Biochemist: The target is an archaeal 16S rRNA aminocarboxypropyltransferase: MKKQIDKDYHLHIFHAKQCDPKKCTGKKMARFELARIFDKVQKIPRGSILLDPMAKQALSPADKHEQNITVLDCSWETVEEVFPHLMRLHLQHRALPYLVATNPVNFGRPFKLTSVEAFAAALYILGNKKQAEKILSKFNWGHVFLDMNKEPLEDYSKAKDSNEIIKIQSEYM

The starting minibinder is: QYTREQVLRMRRRTLKAAFMVFESEVRRALESGDDVDRKIRKAFEKYIEDLRDAARYFGRMLERLQ

Here is the predicted structure of the unmutated complex.
């Protein structure tokens, strides 16, 4: 039986103080020690992957060597306020490709993933399917996300780079 | 900007997701053995709501393309 050789990715959540407790997957992840949550931008690791829906570059397996993945769990207004500080951290901005949300808040919406769905998608694309399953296991709807998106996630995980990700998503959009 | 074909494909996947959640909730209700009838009825009501929401959402997208 083959032992696991690679360590888990380090997951970081920048969380503004505006959180509906019923909606916040990030706080639940932190309670189970699956991610670090904080409200200060300077705690984001320099050079981390930042899951940014406005990014021009899609996340791809070419990014697999960066061990830190960060999401912003805050309002648009907060993102604008902290943007200058974010730029100083030299973050690797990446957009997730087309996927369907299965969380109860944005169910069925393309691209409208919660924090745990965003992390799980990123982990799957970067090749750590086991960690993606682990973080989703704390949510009773979480297995549906991977089942529903299995085909595109498998295809994305085999892509060479961002350009190939964009080409693949056109087959599902 | 999406094409009509893209919107229809996205809608199809959303409808599939709605059914998968419904199936999962029914399976959990049966496994629980507790208050099963009510849980299944609520799962079905949610499924119908999800279908109606998808119809409105993608219908507006299709209208904007014309």
């Amino acid at each position: 039986m083959k032992k696991q050789i690679d360590k888990d990715y380090h997951l970081h959540i920048f969380h503004a103080k505006q959180c509906d407790p019923k909606k916040c997957t990030g706080k639940k992840m932190a309670r189970f020690e699956l991610a670090r949550i904080f409200d200060k931008v300077q705690k984001i690791p320099r050079g981390s992957i930042l899951l940014d829906p406005m990014a021009k570059q899609a996340l791809s397996p070419a990014d697999k060597h960066e061990q830190n993945i960060t999401v912003l769990d805050c309002s648009w207004e907060t993102v604008e306020e902290v943007f200058p500080h974010l730029m100083r951290l030299h973050l690797q901005h990446r957009a997730l490709p087309y996927l369907v949300a299965t969380n109860p808040v944005n169910f069925g919406r393309p691209f409208k993933l919660t924090s745990v769905e965003a992390f799980a998608a990123a982990l799957y694309i970067l090749g750590n399917k086991k960690q993606a399953e682990k973080i989703l296991s704390k949510f009773n709807w979480g297995h549906v996300f991977l089942d529903m998106n299995k085909e595109p996630l498998e295809d994305y995980s085999k892509a060479k780079d961002s350009n190939e990700i964009i080409k693949i998503q056109s087959e599902y959009m | 900007q999406y094409t009509r074909e893209q919107v229809l494909r996205m809608r199809r996947r959303t409808l599939k997701a709605a059914f998968m959640v419904f199936e999962s909730e029914v399976r959990r209700a049966l496994e629980s053995g507790d208050d099963v009838d009510r849980k299944i009825r609520k799962a079905f009501e949610k499924y119908i709501e999800d279908l109606r929401d998808a119809a409105r959402y993608f219908g507006r997208m299709l209208e904007r393309l014309q």

Structural biologist: Every structure and every effect on binding here is a computational prediction, not a measurement.

Biochemist: What happens with Arg9Lys and Asp50Arg in the binder?

Structural biologist: In helix 1, Arg9 packs against the target's Met173 and hydrogen-bonds to its backbone. In helix 2, Asp50 touches target Phe107. The modelled interface improves, and both mutations are kept. Lys9 retains the packing without the bond, Arg50 still meets Phe107, and binder Tyr2 gains target Phe111, though binder Arg28 and Tyr57 lose some contact. Arginine may suit an aromatic neighbour better than aspartate, but neither mutation is tested alone.

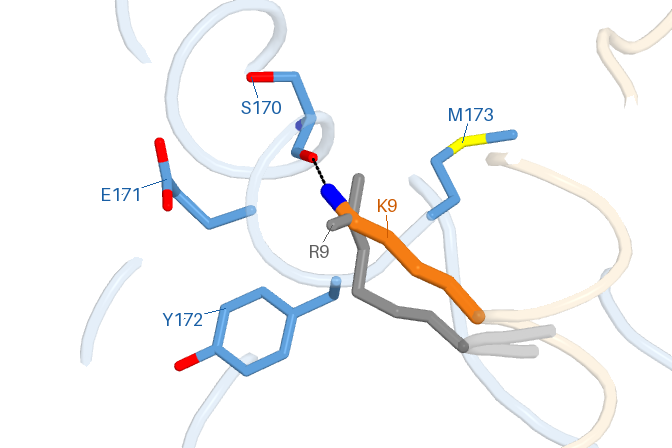
Arg9Lys near target Glu171, Tyr172 and Met173, with the old side chain gray, the new one orange and target residues blue. Throughout, dashed lines are the polar contacts of just the one model drawn; a bond that most other predictions lack is treated as absent in the text.

Biochemist: And Arg13Leu with Met20Ile, both in helix 1?

Structural biologist: Arg13 lies against the target's Tyr98, Met148, Pro152 and Tyr172, hydrogen-bonding to Tyr98 and the Met148 backbone. Met20 touches target Asp147 and Met148. Predicted affinity falls sharply from the best design so far, and no reliable binding mode emerges. Leucine lacks arginine's reach and polar tip, which may matter.

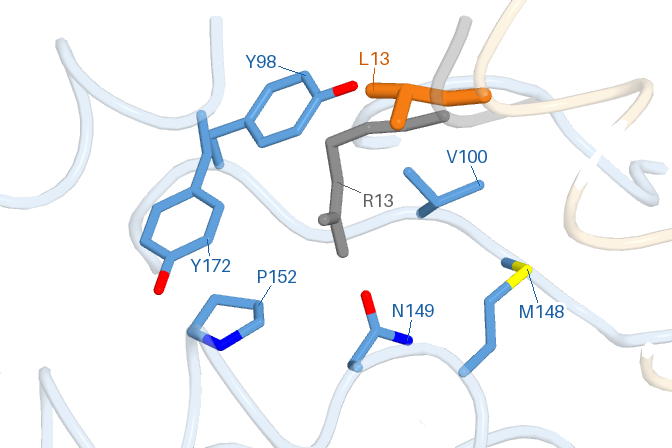
Arg13Leu beside target Tyr98, Met148, Pro152 and Tyr172.

Biochemist: What about Thr14Val and Arg50Ser?

Structural biologist: Thr14, in helix 1, rests on target Gly108 and hydrogen-bonds to its backbone, while Arg50 contacts target Phe107. The pair is predicted to be strongly deleterious, leaving the binder's placement uncertain. Valine has threonine's shape without its hydroxyl, and serine may be too short to cover the ring.

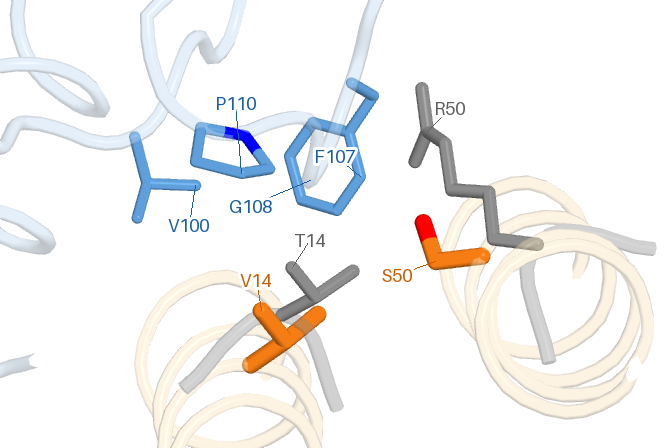
Thr14Val and Arg50Ser with target Phe107, Gly108 and Pro110.

Biochemist: How do Arg13Val, Val21Lys and Phe58Leu fare?

Structural biologist: Besides Arg13's network, these involve helix 1's Val21, against target Phe107 and Val144, and helix 2's Phe58, against target Pro110. The modelled interface deteriorates badly, with no dependable docking. Lost hydrogen bonds, a charge on a nonpolar patch and a missing ring could each contribute.

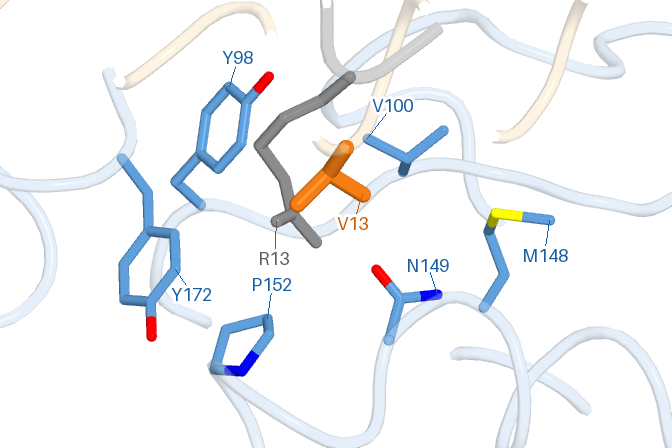
Arg13Val among target Tyr98, Met148 and Tyr172.

Biochemist: Suppose Arg13Leu is paired with Arg50Ile.

Structural biologist: These arginines contact the target's Tyr98 region and Phe107, respectively. Predicted affinity drops steeply, and the complex is unresolved. Arg13Leu has now fared poorly with different partners, suggesting that hydrophobic bulk cannot replace that arginine.

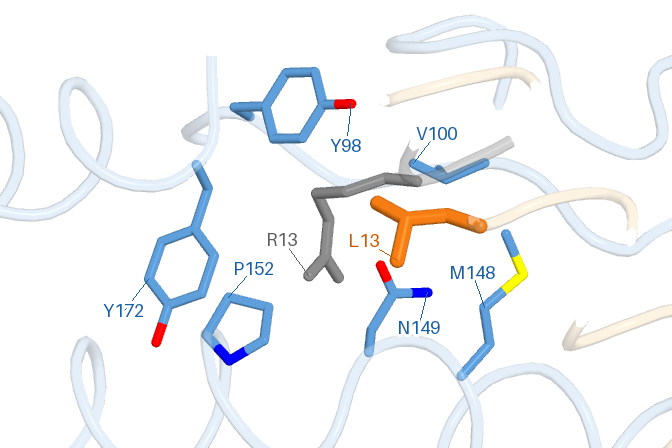
Arg13Leu facing target Tyr98, Pro152 and Tyr172.

Biochemist: What do Arg13Ile, Ala18Ser and Val21Ile do?

Structural biologist: Arg13 reaches target Tyr98 and Met148, while Ala18 and Val21, further along helix 1, both touch target Phe107. The combination is predicted to be highly deleterious, with no trustworthy arrangement. Isoleucine cannot supply Arg13's hydrogen bonds either, and serine may be too polar beside the ring.

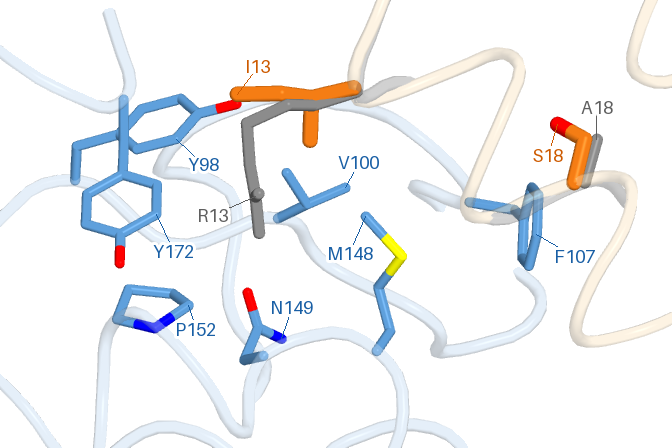
Arg13Ile and Ala18Ser overlaid on the earlier pose, with target Tyr98, Phe107 and Met148.

Biochemist: And Tyr2Phe, Thr14Val and Val21Leu?

Structural biologist: Tyr2, in the N-terminal loop, touches target Phe111 and Met173. Thr14 bonds to target Gly108, and Val21 meets target Phe107 and Val144. The modelled interface deteriorates greatly, and the binder shifts. Val14 packs against the target's Phe107, Gly108 and Met148 without the hydrogen bond, Leu21 adds target Trp141, and binder Arg13 gains a salt bridge to target Glu151. However, Phe2 loses Phe111, and the binder's Lys9 and Met10 leave Met173. The new contacts apparently cannot compensate.

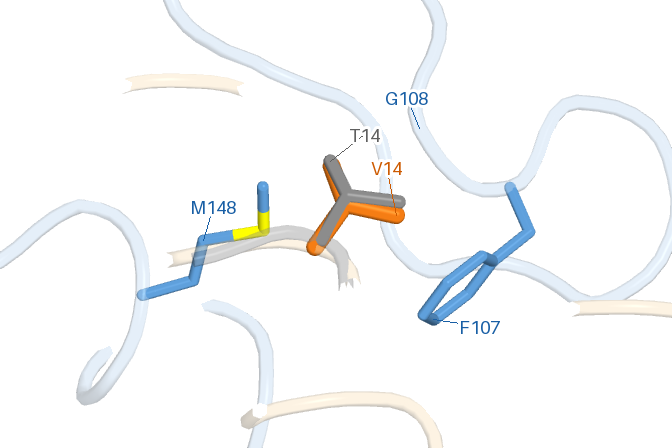
Thr14Val near target Phe107, Gly108 and Met148, with the old binder overlaid on the new pose.

Biochemist: What about Lys9Arg with Thr14Val?

Structural biologist: Lys9 lies on target Met173, and Thr14 bonds to the target's Gly108 backbone. Predicted affinity falls a long way, and no convincing complex forms. Since Arg9 is simply the starting residue, the missing threonine hydroxyl is the likelier cause.

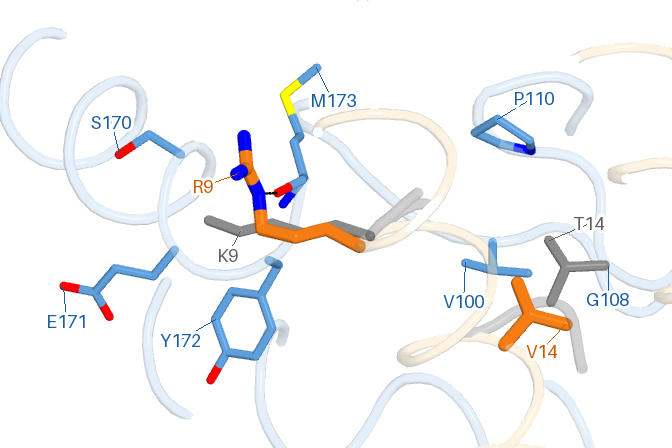
Lys9Arg and Thr14Val with target Gly108, Tyr172 and Met173.

Biochemist: How does Tyr2Phe do with Asp34Val?

Structural biologist: Tyr2 contacts target Phe111 and Met173, whereas Asp34, in the loop between the binder's helices, has no lasting target contact. This pair is predicted to be beneficial and joins the best design so far. Phe2 keeps both partners, so the hydroxyl seems dispensable. Val34 stays off the interface, and binder Ser24 loses its hydrogen bond to target His143. The contacts do not explain the gain.

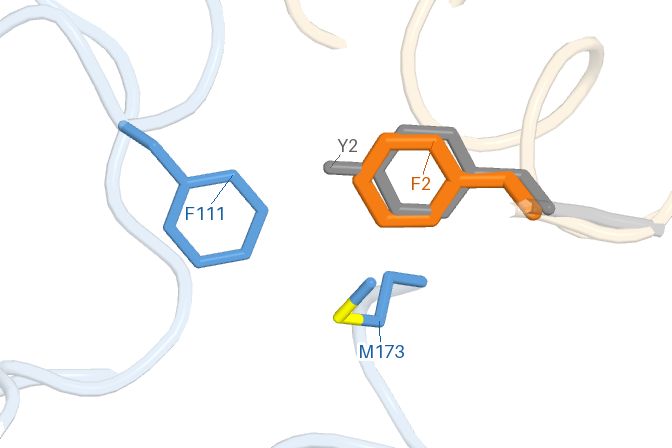
Tyr2Phe against target Phe111 and Met173.

Biochemist: What comes of Val21Leu and Asp53Lys?

Structural biologist: Val21 sits against target Phe107 and Val144, and helix 2's Asp53 forms a salt bridge with target Arg109. The modelled interface deteriorates severely, leaving the docking in doubt. Lysine probably turns attraction into repulsion, and leucine may crowd its site.

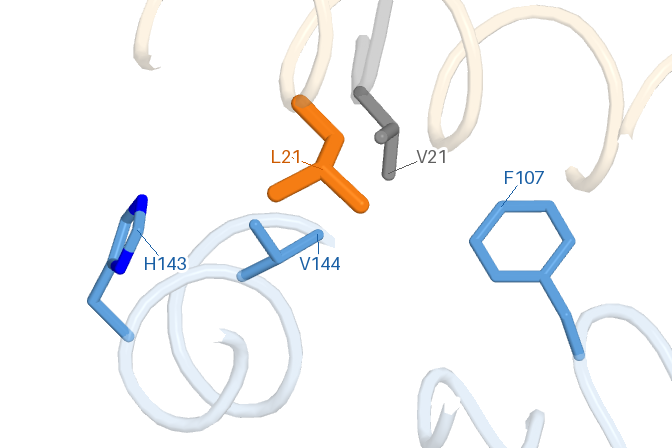
Val21Leu near target Phe107, His143 and Val144.

Biochemist: And Phe2Leu with Arg50Lys?

Structural biologist: Phe2 covers target Phe111 and Met173, and Arg50 rests on target Phe107. Predicted affinity falls markedly. Leu2 loses Phe111 and only grazes Met173, while Lys50 still contacts Phe107 and binder Lys9 gains a hydrogen bond to the target's Glu171 backbone. That points toward position 2 needing a ring, though Lys50 may share responsibility.

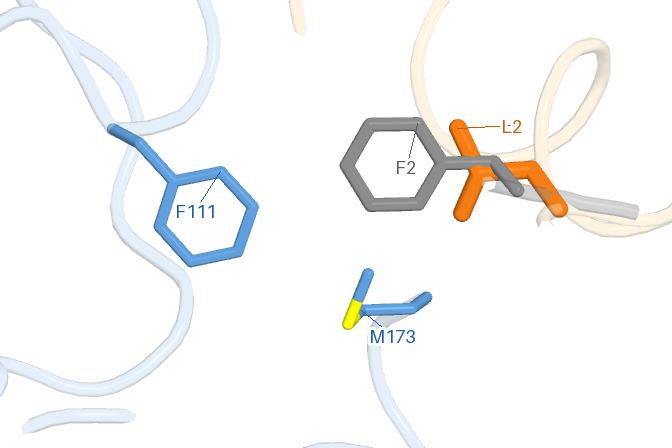
Phe2Leu beside target Phe111 and Met173.

Biochemist: What about Met20Gln and Val21Leu?

Structural biologist: Met20 touches target Asp147 and Met148, next to Val21 on target Phe107 and Val144. Together they are predicted to be very deleterious, and the binder finds no definite position. Glutamine's polarity or leucine's extra bulk could disturb this largely nonpolar patch.

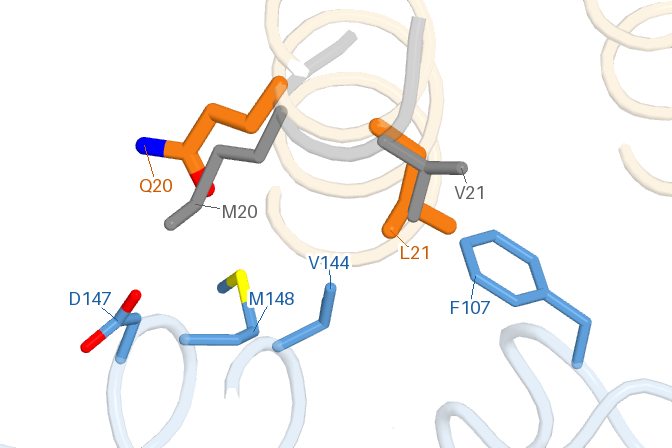
Met20Gln and Val21Leu overlaid on the earlier pose, with target Phe107, Val144, Asp147 and Met148.

Biochemist: How do Ala17Leu, Ala18Ile and Glu49Ala turn out?

Structural biologist: In helix 1, Ala17 touches target Phe107 and Met148, and Ala18 now only brushes Phe107. Helix 2's Glu49 has no persistent target partner. Predicted affinity rises, and all three carry forward. Leu17 packs against target Val100 and Met148, Ile18 engages Phe107, and Ala49 remains out of contact. Binder Val21 gains Met148 as Arg13 and Lys16 lose it, and binder Lys9 bonds to the target's Glu171 backbone. The larger side chains plausibly fill hydrophobic space, though their contributions cannot be separated.

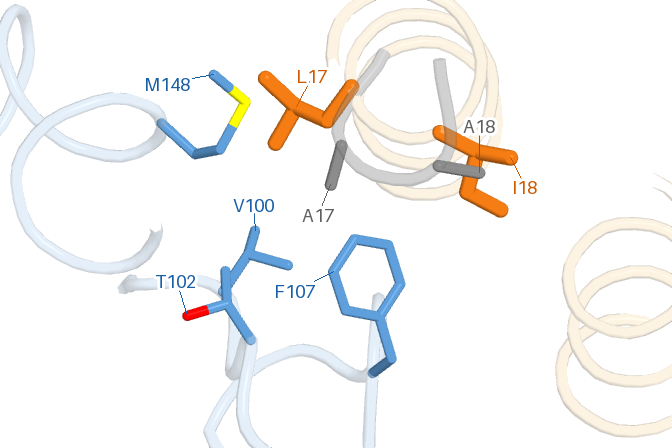
Ala17Leu and Ala18Ile with target Val100, Phe107 and Met148.

Biochemist: And Glu25Asp with Phe58Tyr?

Structural biologist: Glu25, in helix 1, makes no consistent target contact, while Phe58 lies against target Pro110. Relative to the best design so far, the modelled interface deteriorates heavily, with no credible placement. The added hydroxyl may fit poorly, or aspartate may weaken the helix, but contacts alone cannot say.

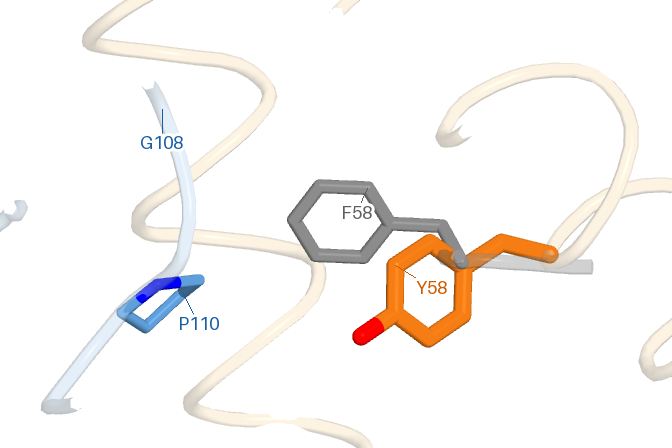
Phe58Tyr overlaid on the earlier pose, near target Gly108 and Pro110.

Biochemist: What happens with Thr14Val and Val21Leu?

Structural biologist: Thr14 still bonds to target Gly108, and Val21 now contacts target Phe107 and Met148. Predicted affinity plunges, and the binding mode is unclear. Both mutations appear only in poorly rated designs, so the lost hydroxyl and the added bulk are both suspect.

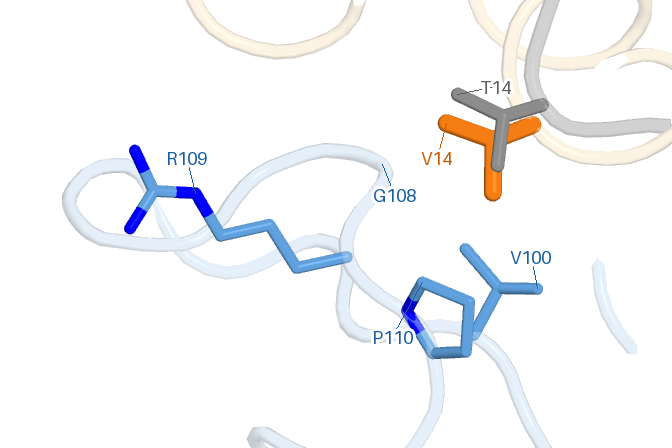
Thr14Val overlaid on the earlier pose, with target Gly108, Arg109 and Pro110.

Biochemist: And Thr14Val with Phe58Tyr?

Structural biologist: Thr14 and Phe58 meet the same target loop, at Gly108 and Pro110. The change is predicted to be strongly deleterious, without a well-defined complex. Thr14Val fares poorly with every partner, suggesting its backbone bond matters, although Tyr58 may also hurt.

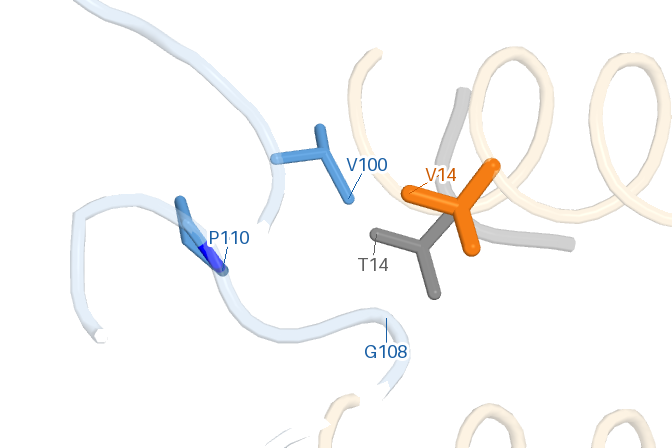
Thr14Val near target Val100, Gly108 and Pro110.

Biochemist: Which design is best overall?

Structural biologist: The one carrying Tyr2Phe, Arg9Lys, Ala17Leu, Ala18Ile, Asp34Val, Glu49Ala and Asp50Arg. Its interface is confidently modelled, and its predicted affinity is far above the start's: QFTREQVLKMRRRTLKLIFMVFESEVRRALESGVDVDRKIRKAFEKYIARLRDAARYFGRMLERLQ

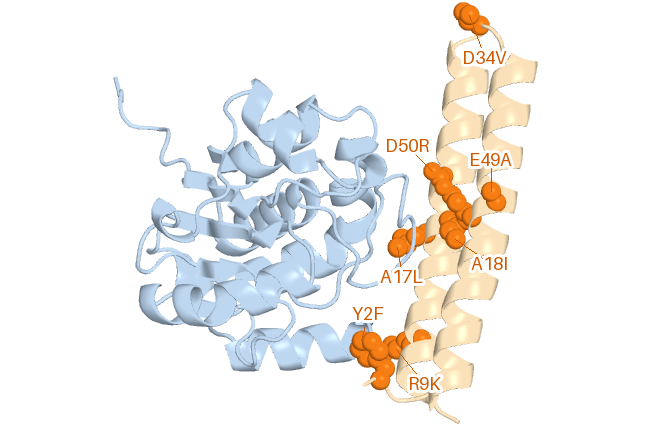
The final complex, with the target pale blue, the binder pale orange and side chains differing from the start as orange spheres.

Biochemist: So what does this target want from a binder?

Structural biologist: The predictions favor hydrophobic cover for the target's Val100, Phe107 and Met148, supplied by binder Leu17, Ile18 and a compact Val21, with Arg50 also on Phe107. They favor a ring at binder position 2 against target Phe111 and Met173, and binder Met10 and Phe58 on target Pro110. The favored polar contacts, binder first, are Thr14 with the Gly108 backbone, Lys9 with the Glu171 backbone and Asp53 with Arg109, plus the long Arg13 against Tyr98 and Tyr172.

Because the mutations come in groups, individual verdicts remain inferences. Still, the predictions argue against aliphatic residues at binder positions 2 and 13, losing the hydroxyl at 14, anything larger than valine at 21, a positive charge at 53, and leucine or tyrosine at 58.